# Side-chain swaps in a minibinder against a Spo0E family phosphatase

The target was an aspartyl-phosphate phosphatase of the Spo0E family, from Paenibacillus.

Target sequence: MQTDNILSHHVETARQKLHDLQNKYGFGHASVLKQSMVLDELINQYQYTYYKRKKSNCLNAEDLGE

Starting binder sequence: PSEIVRLAIEALRAGSARRMDRARRRIEREVKSPEAKRRVIESLIEEARSVLLRRHGVSEEEFEQLVRNIRANGYDPAKIVRILLTLVRLQ

A model of the two together, with the target as the first chain:
Amino acid sequence: MQTDNILSHHVETARQKLHDLQNKYGFGHASVLKQSMVLDELINQYQYTYYKRKKSNCLNAEDLGE
Amino acid sequence: PSEIVRLAIEALRAGSARRMDRARRRIEREVKSPEAKRRVIESLIEEARSVLLRRHGVSEEEFEQLVRNIRANGYDPAKIVRILLTLVRLQ
């Protein structure tokens, strides 16, 4: 089971949902803003997991998106 | 107010929700009058334009929508930070 691929898929799914909500309700609508918060949390989790798995000298990994 | 704007712009450039929230808290804590908040936020909008367009790929039309939404929301710092981040996330 590829955990990174699963989390990346969740991020992309949440991003698509954000686009769908914007198209339906418009920029600035509460549902759109709430979904962007959900996406932020998923991106944060993905960046943390990616950083730990990479085991790399990528100094910016822990600051990416946060 | 210039330092707060600079910090918010750097946070926006990085796309960092945590750093944007830090800037939001500073605006709410350090900028007391509604008039001063509006001025800080308008300065932020002015400086955010190039970052959004050049770094994040935001179109001119999307930026104009952003400005209209910010002004319609009464310059509430919490909503503005969320709106800015939302636009970055949509890219």
């Amino acid at each position: 089971m590829q955990t990174d691929n699963i989390l990346s898929h969740h991020v992309e799914t949440a991003r698509q949902k954000l686009h769908d909500l914007q198209n339906k309700y418009g920029f600035g609508h509460a549902s759109v803003l709430k979904q962007s918060m959900v996406l932020d949390e998923l991106i944060n989790q993905y960046q943390y997991t990616y950083y730990k798995r990479k085991k790399s000298n990528c100094l910016n990994a822990e600051d990416l998106g946060e | 107010p210039s330092e707060i704007v600079r910090l918010a712009i750097e946070a926006l450039r990085a796309g960092s929700a945590r750093r944007m929230d830090r800037a939001r808290r500073r605006i709410e804590r350090e900028v007391k009058s509604p008039e001063a908040k509006r001025r800080v936020i308008e300065s932020l909008i002015e400086e955010a334009r190039s970052v959004l367009l050049r770094r994040h790929g935001v179109s001119e039309e999307e930026f104009e929508q952003l400005v209209r939404n910010i002004r319609a929301n009464g310059y509430d710092p919490a909503k503005i930070v969320r709106i800015l981040l939302t636009l970055v996330r949509l890219q």

All rankings rested on predicted interfaces, so structures and outcomes alike were computed, not measured.

## Arginine 82 to alanine

The first round changed the binder's arginine 82 to alanine, and the design ranked lower. From helix 5, Arg82 had lain against the target's Leu33 and Met37, hydrogen-bonded to Ser36 and formed a salt bridge with Asp40. Alanine offered neither the reach nor the charge, which probably explained why the binder could no longer be placed reliably. The starting design remained the parent sequence, the one on which the next swap was made.

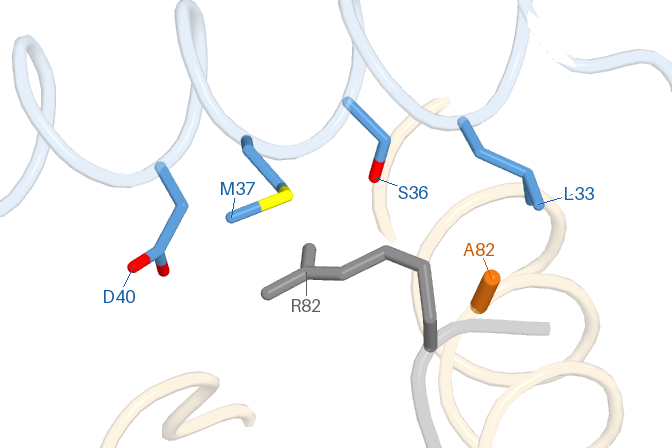
Arginine 82 to alanine, with the old side chain in gray, the new one in orange, and target Leu33, Ser36, Met37 and Asp40 in blue. The close-ups each come from a single predicted structure, whose polar contacts are dashed; the description keeps to bonds found in a majority of the models.

## Leucine 66 to alanine

With leucine 66 changed to alanine in helix 4, the binder ranked far higher. Both side chains touched Phe27, in a target loop, while the binder's Thr86 traded a contact with target Leu33 for one with Leu18. Leucine may have crowded the aromatic ring, where a methyl group let the surfaces settle together. Ala66 entered the parent sequence.

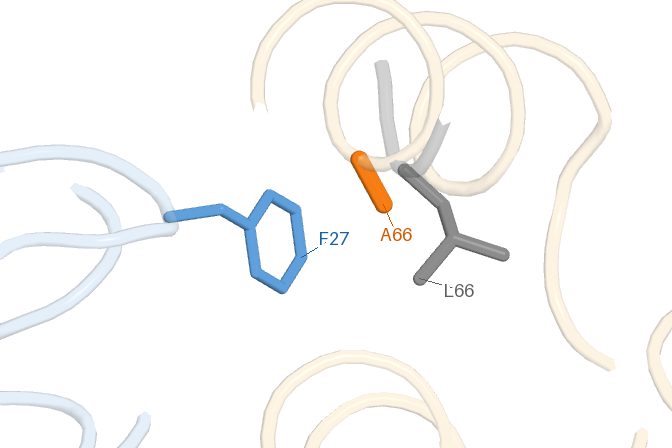
Leucine 66 to alanine, beside target Phe27.

## Serine 16 to histidine

Serine 16 to histidine, in a binder loop, ranked far lower. Serine had only grazed the target's Glu66, and histidine grazed Gly65 and Glu66, with the binder now sitting differently. Such faint contacts did not explain the drop, though the loop may have accommodated a ring poorly. Ser16 stayed.

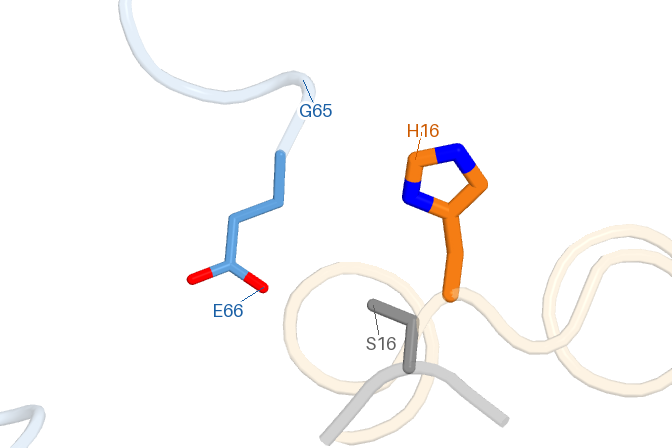
Serine 16 to histidine near target Gly65 and Glu66, with the old binder overlaid on the new pose.

## Isoleucine 83 to methionine

The ranking hardly moved when the binder's isoleucine 83 went to methionine. In helix 5, isoleucine had met the target's Phe27 and Gly28, and methionine kept only Phe27. The binder's Gln65 and Leu90 also lost touch with that ring, as did its Thr86 with target Leu18. A flexible hydrophobic chain was apparently an adequate substitute despite these losses, but the parent sequence kept Ile83.

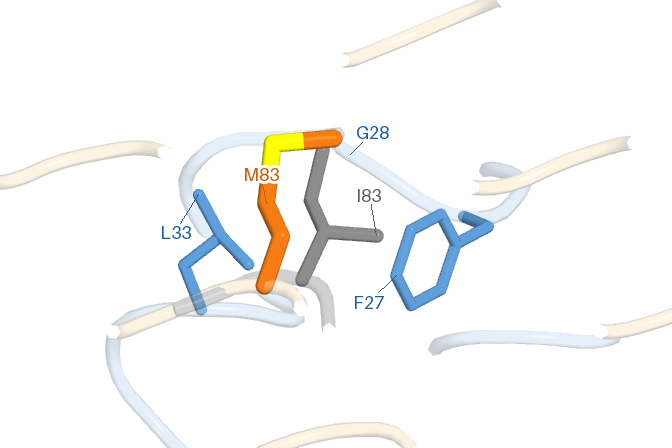
Isoleucine 83 to methionine, with target Phe27, Gly28 and Leu33.

## Arginine 89 to glutamate

Next came arginine 89 to glutamate in the binder's helix 5, and it ranked far lower. Arginine had hydrogen-bonded through the backbone with target Arg15, rested against Leu39 and Ile43, and paired with Asp40. Glutamate left the modelled complex uncertain. The likely reason was the reversed charge, which would turn attraction to target Asp40 into repulsion. The swap was dropped.

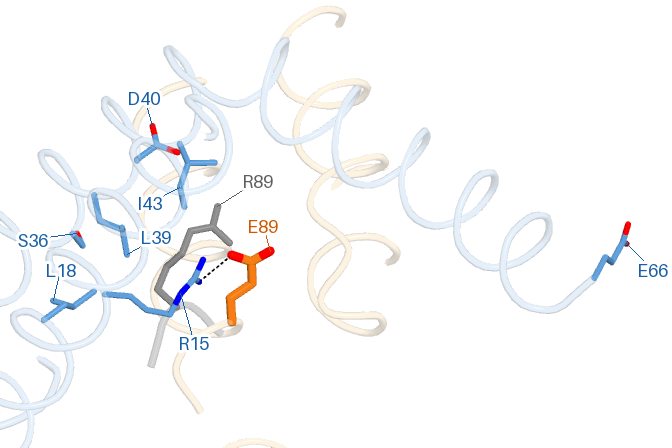
Arginine 89 to glutamate, among target residues including Arg15, Leu39, Asp40 and Ile43.

## Glutamine 91 to histidine

At the binder's C-terminus, glutamine 91 to histidine ranked lower. Either residue merely brushed the target's Arg15, so the contacts gave no clear reason for the difference. Gln91 was retained.

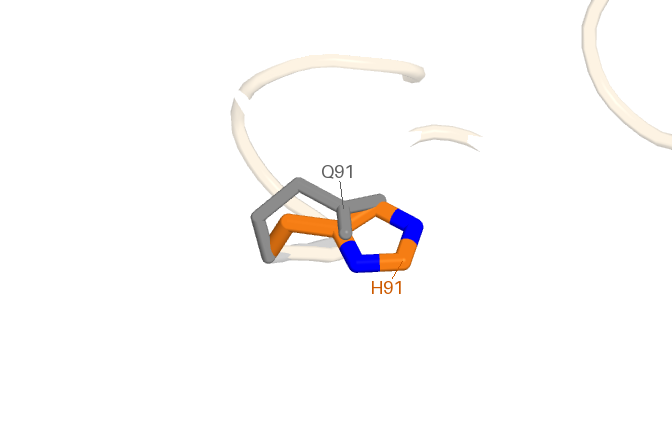
Glutamine 91 to histidine, with no target residue near enough to draw.

## Arginine 82 to valine

Changing the binder's arginine 82 to valine sent the design far lower in rank, and it was set aside. No dependable arrangement of the complex emerged. Valine was hydrophobic, like the target's Leu33 and Met37, but it was short and had no polar tip for Ser36 or Asp40, so it probably shared alanine's shortcomings.

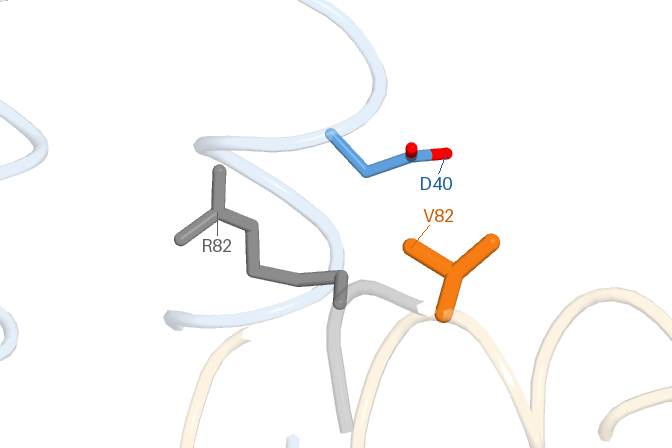
Arginine 82 to valine near target Asp40, with the old binder superimposed on the new pose.

## Asparagine 69 to methionine

Asparagine 69 to methionine, in the binder's helix 4, ranked about level with the parent sequence. Asparagine had touched target Phe27 and hydrogen-bonded to its backbone. Methionine gave up that bond and lay against both Phe27 and Gly28, while the binder's Thr86 shifted from target Leu18 back to Leu33. The hydrogen bond seemed either dispensable or offset by the new packing. The swap was not carried forward.

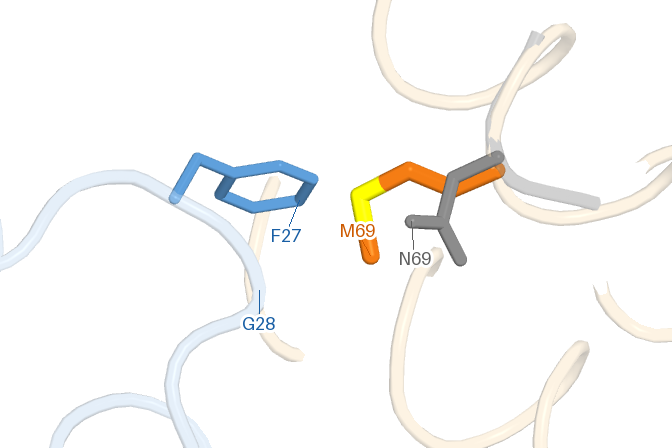
Asparagine 69 to methionine beside target Phe27 and Gly28, with the old binder overlaid on the new pose.

## Arginine 82 to leucine

This round took the binder's arginine 82 to leucine, which ranked far lower and was discarded. Once more, the binder's position was left in doubt. Leucine offered more hydrocarbon than alanine or valine, yet that did not help. Together, the three swaps suggested that this site needed arginine's reach and its polar bonds to target Ser36 and Asp40.

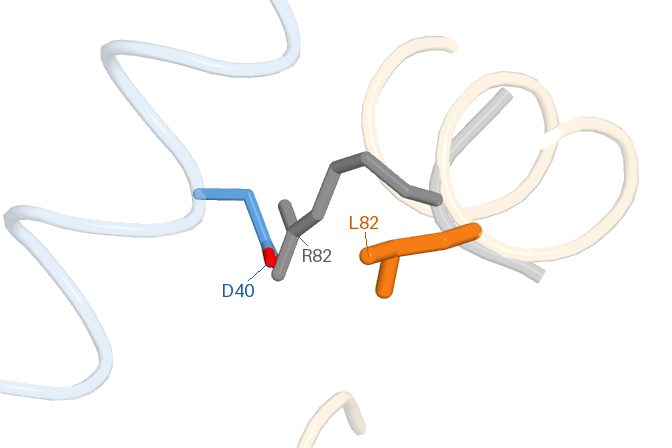
Arginine 82 to leucine near target Asp40, with the old binder aligned to the new pose.

## Isoleucine 83 to valine

The design ranked lower when the binder's isoleucine 83 was shortened to valine. Close contact with target Phe27 and Gly28 gave way to glancing contact with Phe27 and Leu33, although the binder's Arg18 picked up target Glu66. Since methionine had been tolerated, the position appeared to need enough length to reach the ring. Ile83 remained.

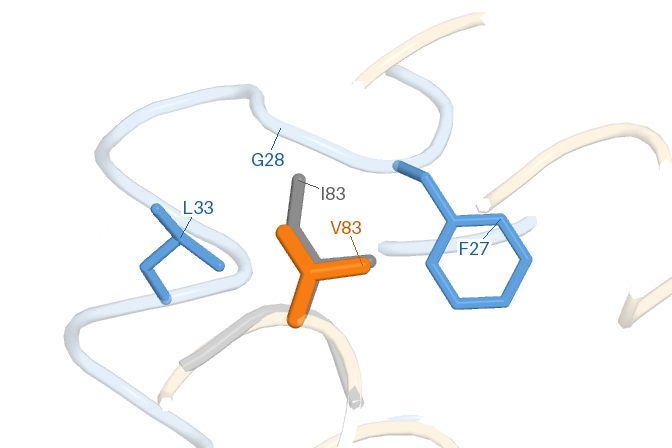
Isoleucine 83 to valine, with target Phe27, Gly28 and Leu33.

## Leucine 90 to glutamine

Leucine 90 to glutamine, at the end of the binder's helix 5, ranked far lower. Leucine had nestled among the target's Leu18, His19, Gln22 and Phe27, with a backbone hydrogen bond to His19. With glutamine, the prediction settled on no reliable placement. Burying an amide in this partly hydrophobic patch was probably costly, and the parent sequence stood.

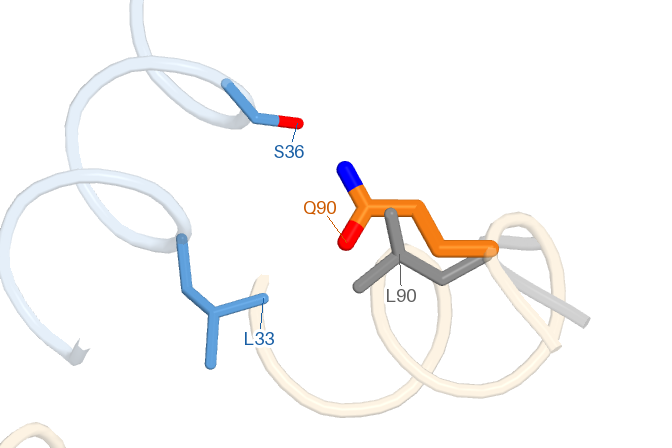
Leucine 90 to glutamine near target Leu33 and Ser36, with the old binder overlaid on the new pose.

## Glycine 15 to lysine

Swapping the binder's glycine 15 to lysine gave a design that ranked lower. Neither residue made consistent contact with the target, yet the binder sat differently. Glycine can adopt backbone angles that other residues resist, so the swap may have strained its loop, though the contacts could not confirm that. Gly15 was kept.

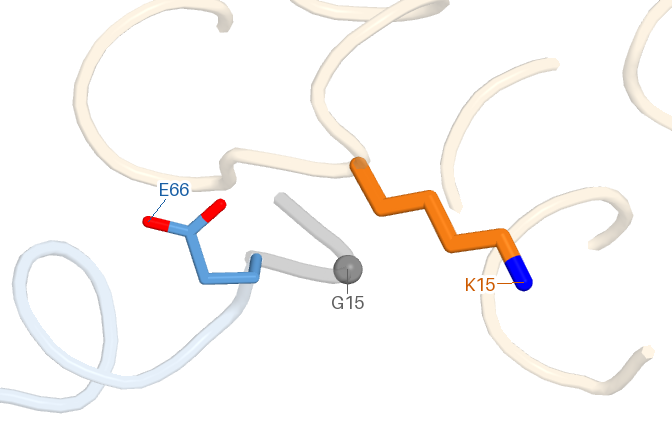
Glycine 15 to lysine, shown with target Glu66.

## Leucine 90 to glutamate

When the binder's leucine 90 went to glutamate, the design ranked far lower. The fit against target Leu18, His19, Gln22 and Phe27 was replaced by an uncertain complex. A carboxylate is even harder to take out of water than an amide, so both swaps here pointed toward a need for a nonpolar side chain. Leu90 stayed.

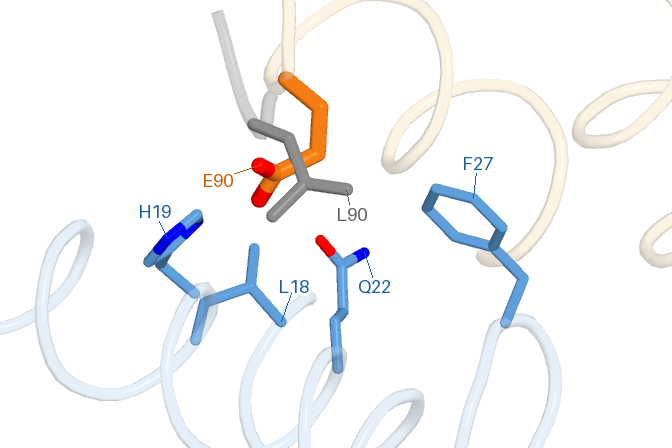
Leucine 90 to glutamate, with target Leu18, His19, Gln22 and Phe27.

## Leucine 85 to tyrosine

In the binder's helix 5, leucine 85 to tyrosine ranked far lower and was not kept. Leucine had only skimmed target Asp40, but with tyrosine the binder had no trustworthy placement. The position lay between the binder's Arg82 and Arg89, so a bulky ring may have disturbed their salt bridges or the binder's own packing.

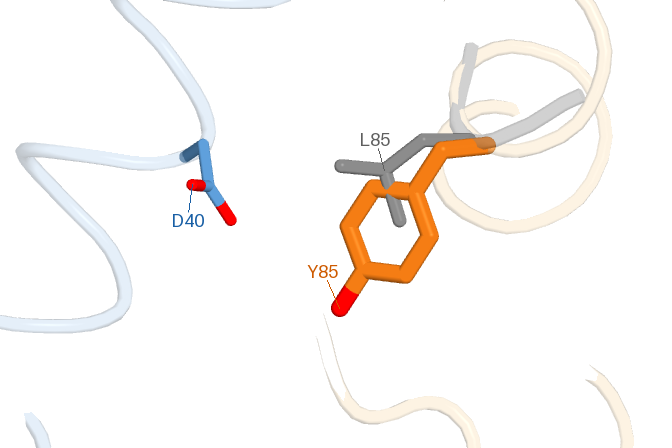
Leucine 85 to tyrosine, beside target Asp40.

## Asparagine 69 to alanine

Trimming the binder's asparagine 69 to alanine made the design rank higher. Alanine still touched target Phe27, without the hydrogen bond to its backbone. Methionine had also lacked that bond and had merely held level, which suggested that small size was the advantage, as it may have been at neighboring position 66. Ala69 joined the parent sequence.

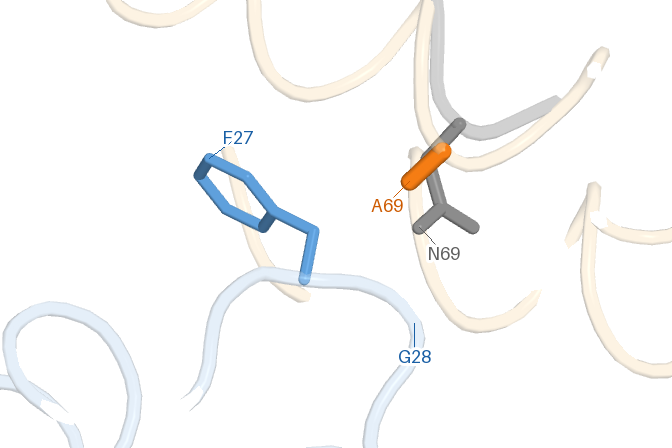
Asparagine 69 to alanine, with target Phe27 and Gly28.

## Isoleucine 80 to alanine

Isoleucine 80 to alanine, in the binder's helix 5, ranked higher than the updated parent sequence. Neither side chain had a lasting contact with the target, so the interface did not explain the gain. An indirect effect on the helix or its packing within the binder was possible. Ala80 was carried forward.

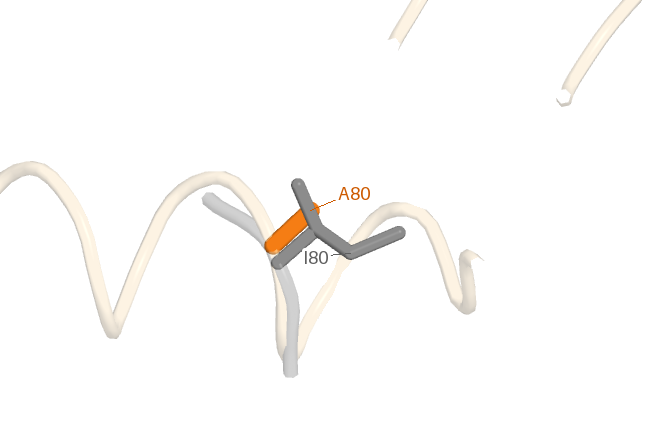
Isoleucine 80 to alanine, with no target residue close enough to show.

## The final design and what the predictions favored

The best design combined leucine 66 to alanine, asparagine 69 to alanine and isoleucine 80 to alanine. It ranked far higher than the start, and its interface was predicted with confidence.

Final binder sequence: PSEIVRLAIEALRAGSARRMDRARRRIEREVKSPEAKRRVIESLIEEARSVLLRRHGVSEEEFEQAVRAIRANGYDPAKAVRILLTLVRLQ

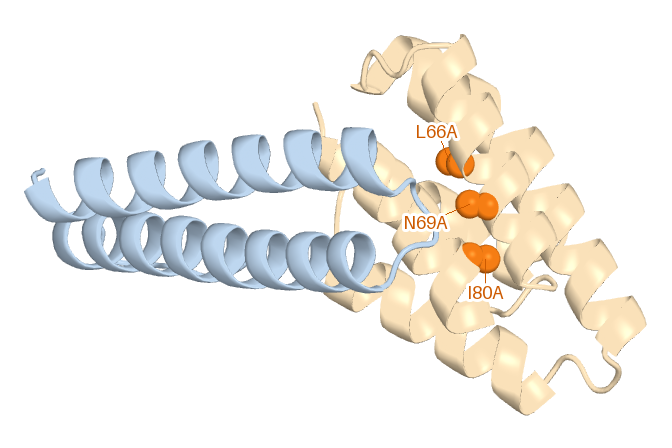
The whole final complex, with the target in pale blue, the binder in pale orange and the side chains that differ from the start as orange spheres.

The binder's helix 5 carried most of the modelled interface. The predictions favored arginines at 82 and 89, each pairing with target Asp40 while lying against hydrophobic residues nearby. They also favored leucine at binder position 90, against target Leu18, His19 and Phe27.

Around the target's Phe27, the preferred size depended on the position: alanines at binder positions 66 and 69, and a longer isoleucine or methionine at 83. The binder's Gln65, Thr86 and Leu87 also met that ring, with Gln65 hydrogen-bonding to target Gln22 and Thr86 to target Ser36, while binder Ala17 touched target Asp40. Those four were never varied, so their preferences remained unknown. Away from the contacts, alanine was preferred to isoleucine at binder position 80.

The predictions disfavored replacing the binder's Arg82 with a nonpolar residue, reversing the charge at 89, making 90 polar, shortening 83 and putting tyrosine at 85. They also favored leaving the binder's Gly15, Ser16 and Gln91 alone, since the swaps tried there ranked lower despite little or no contact with the target.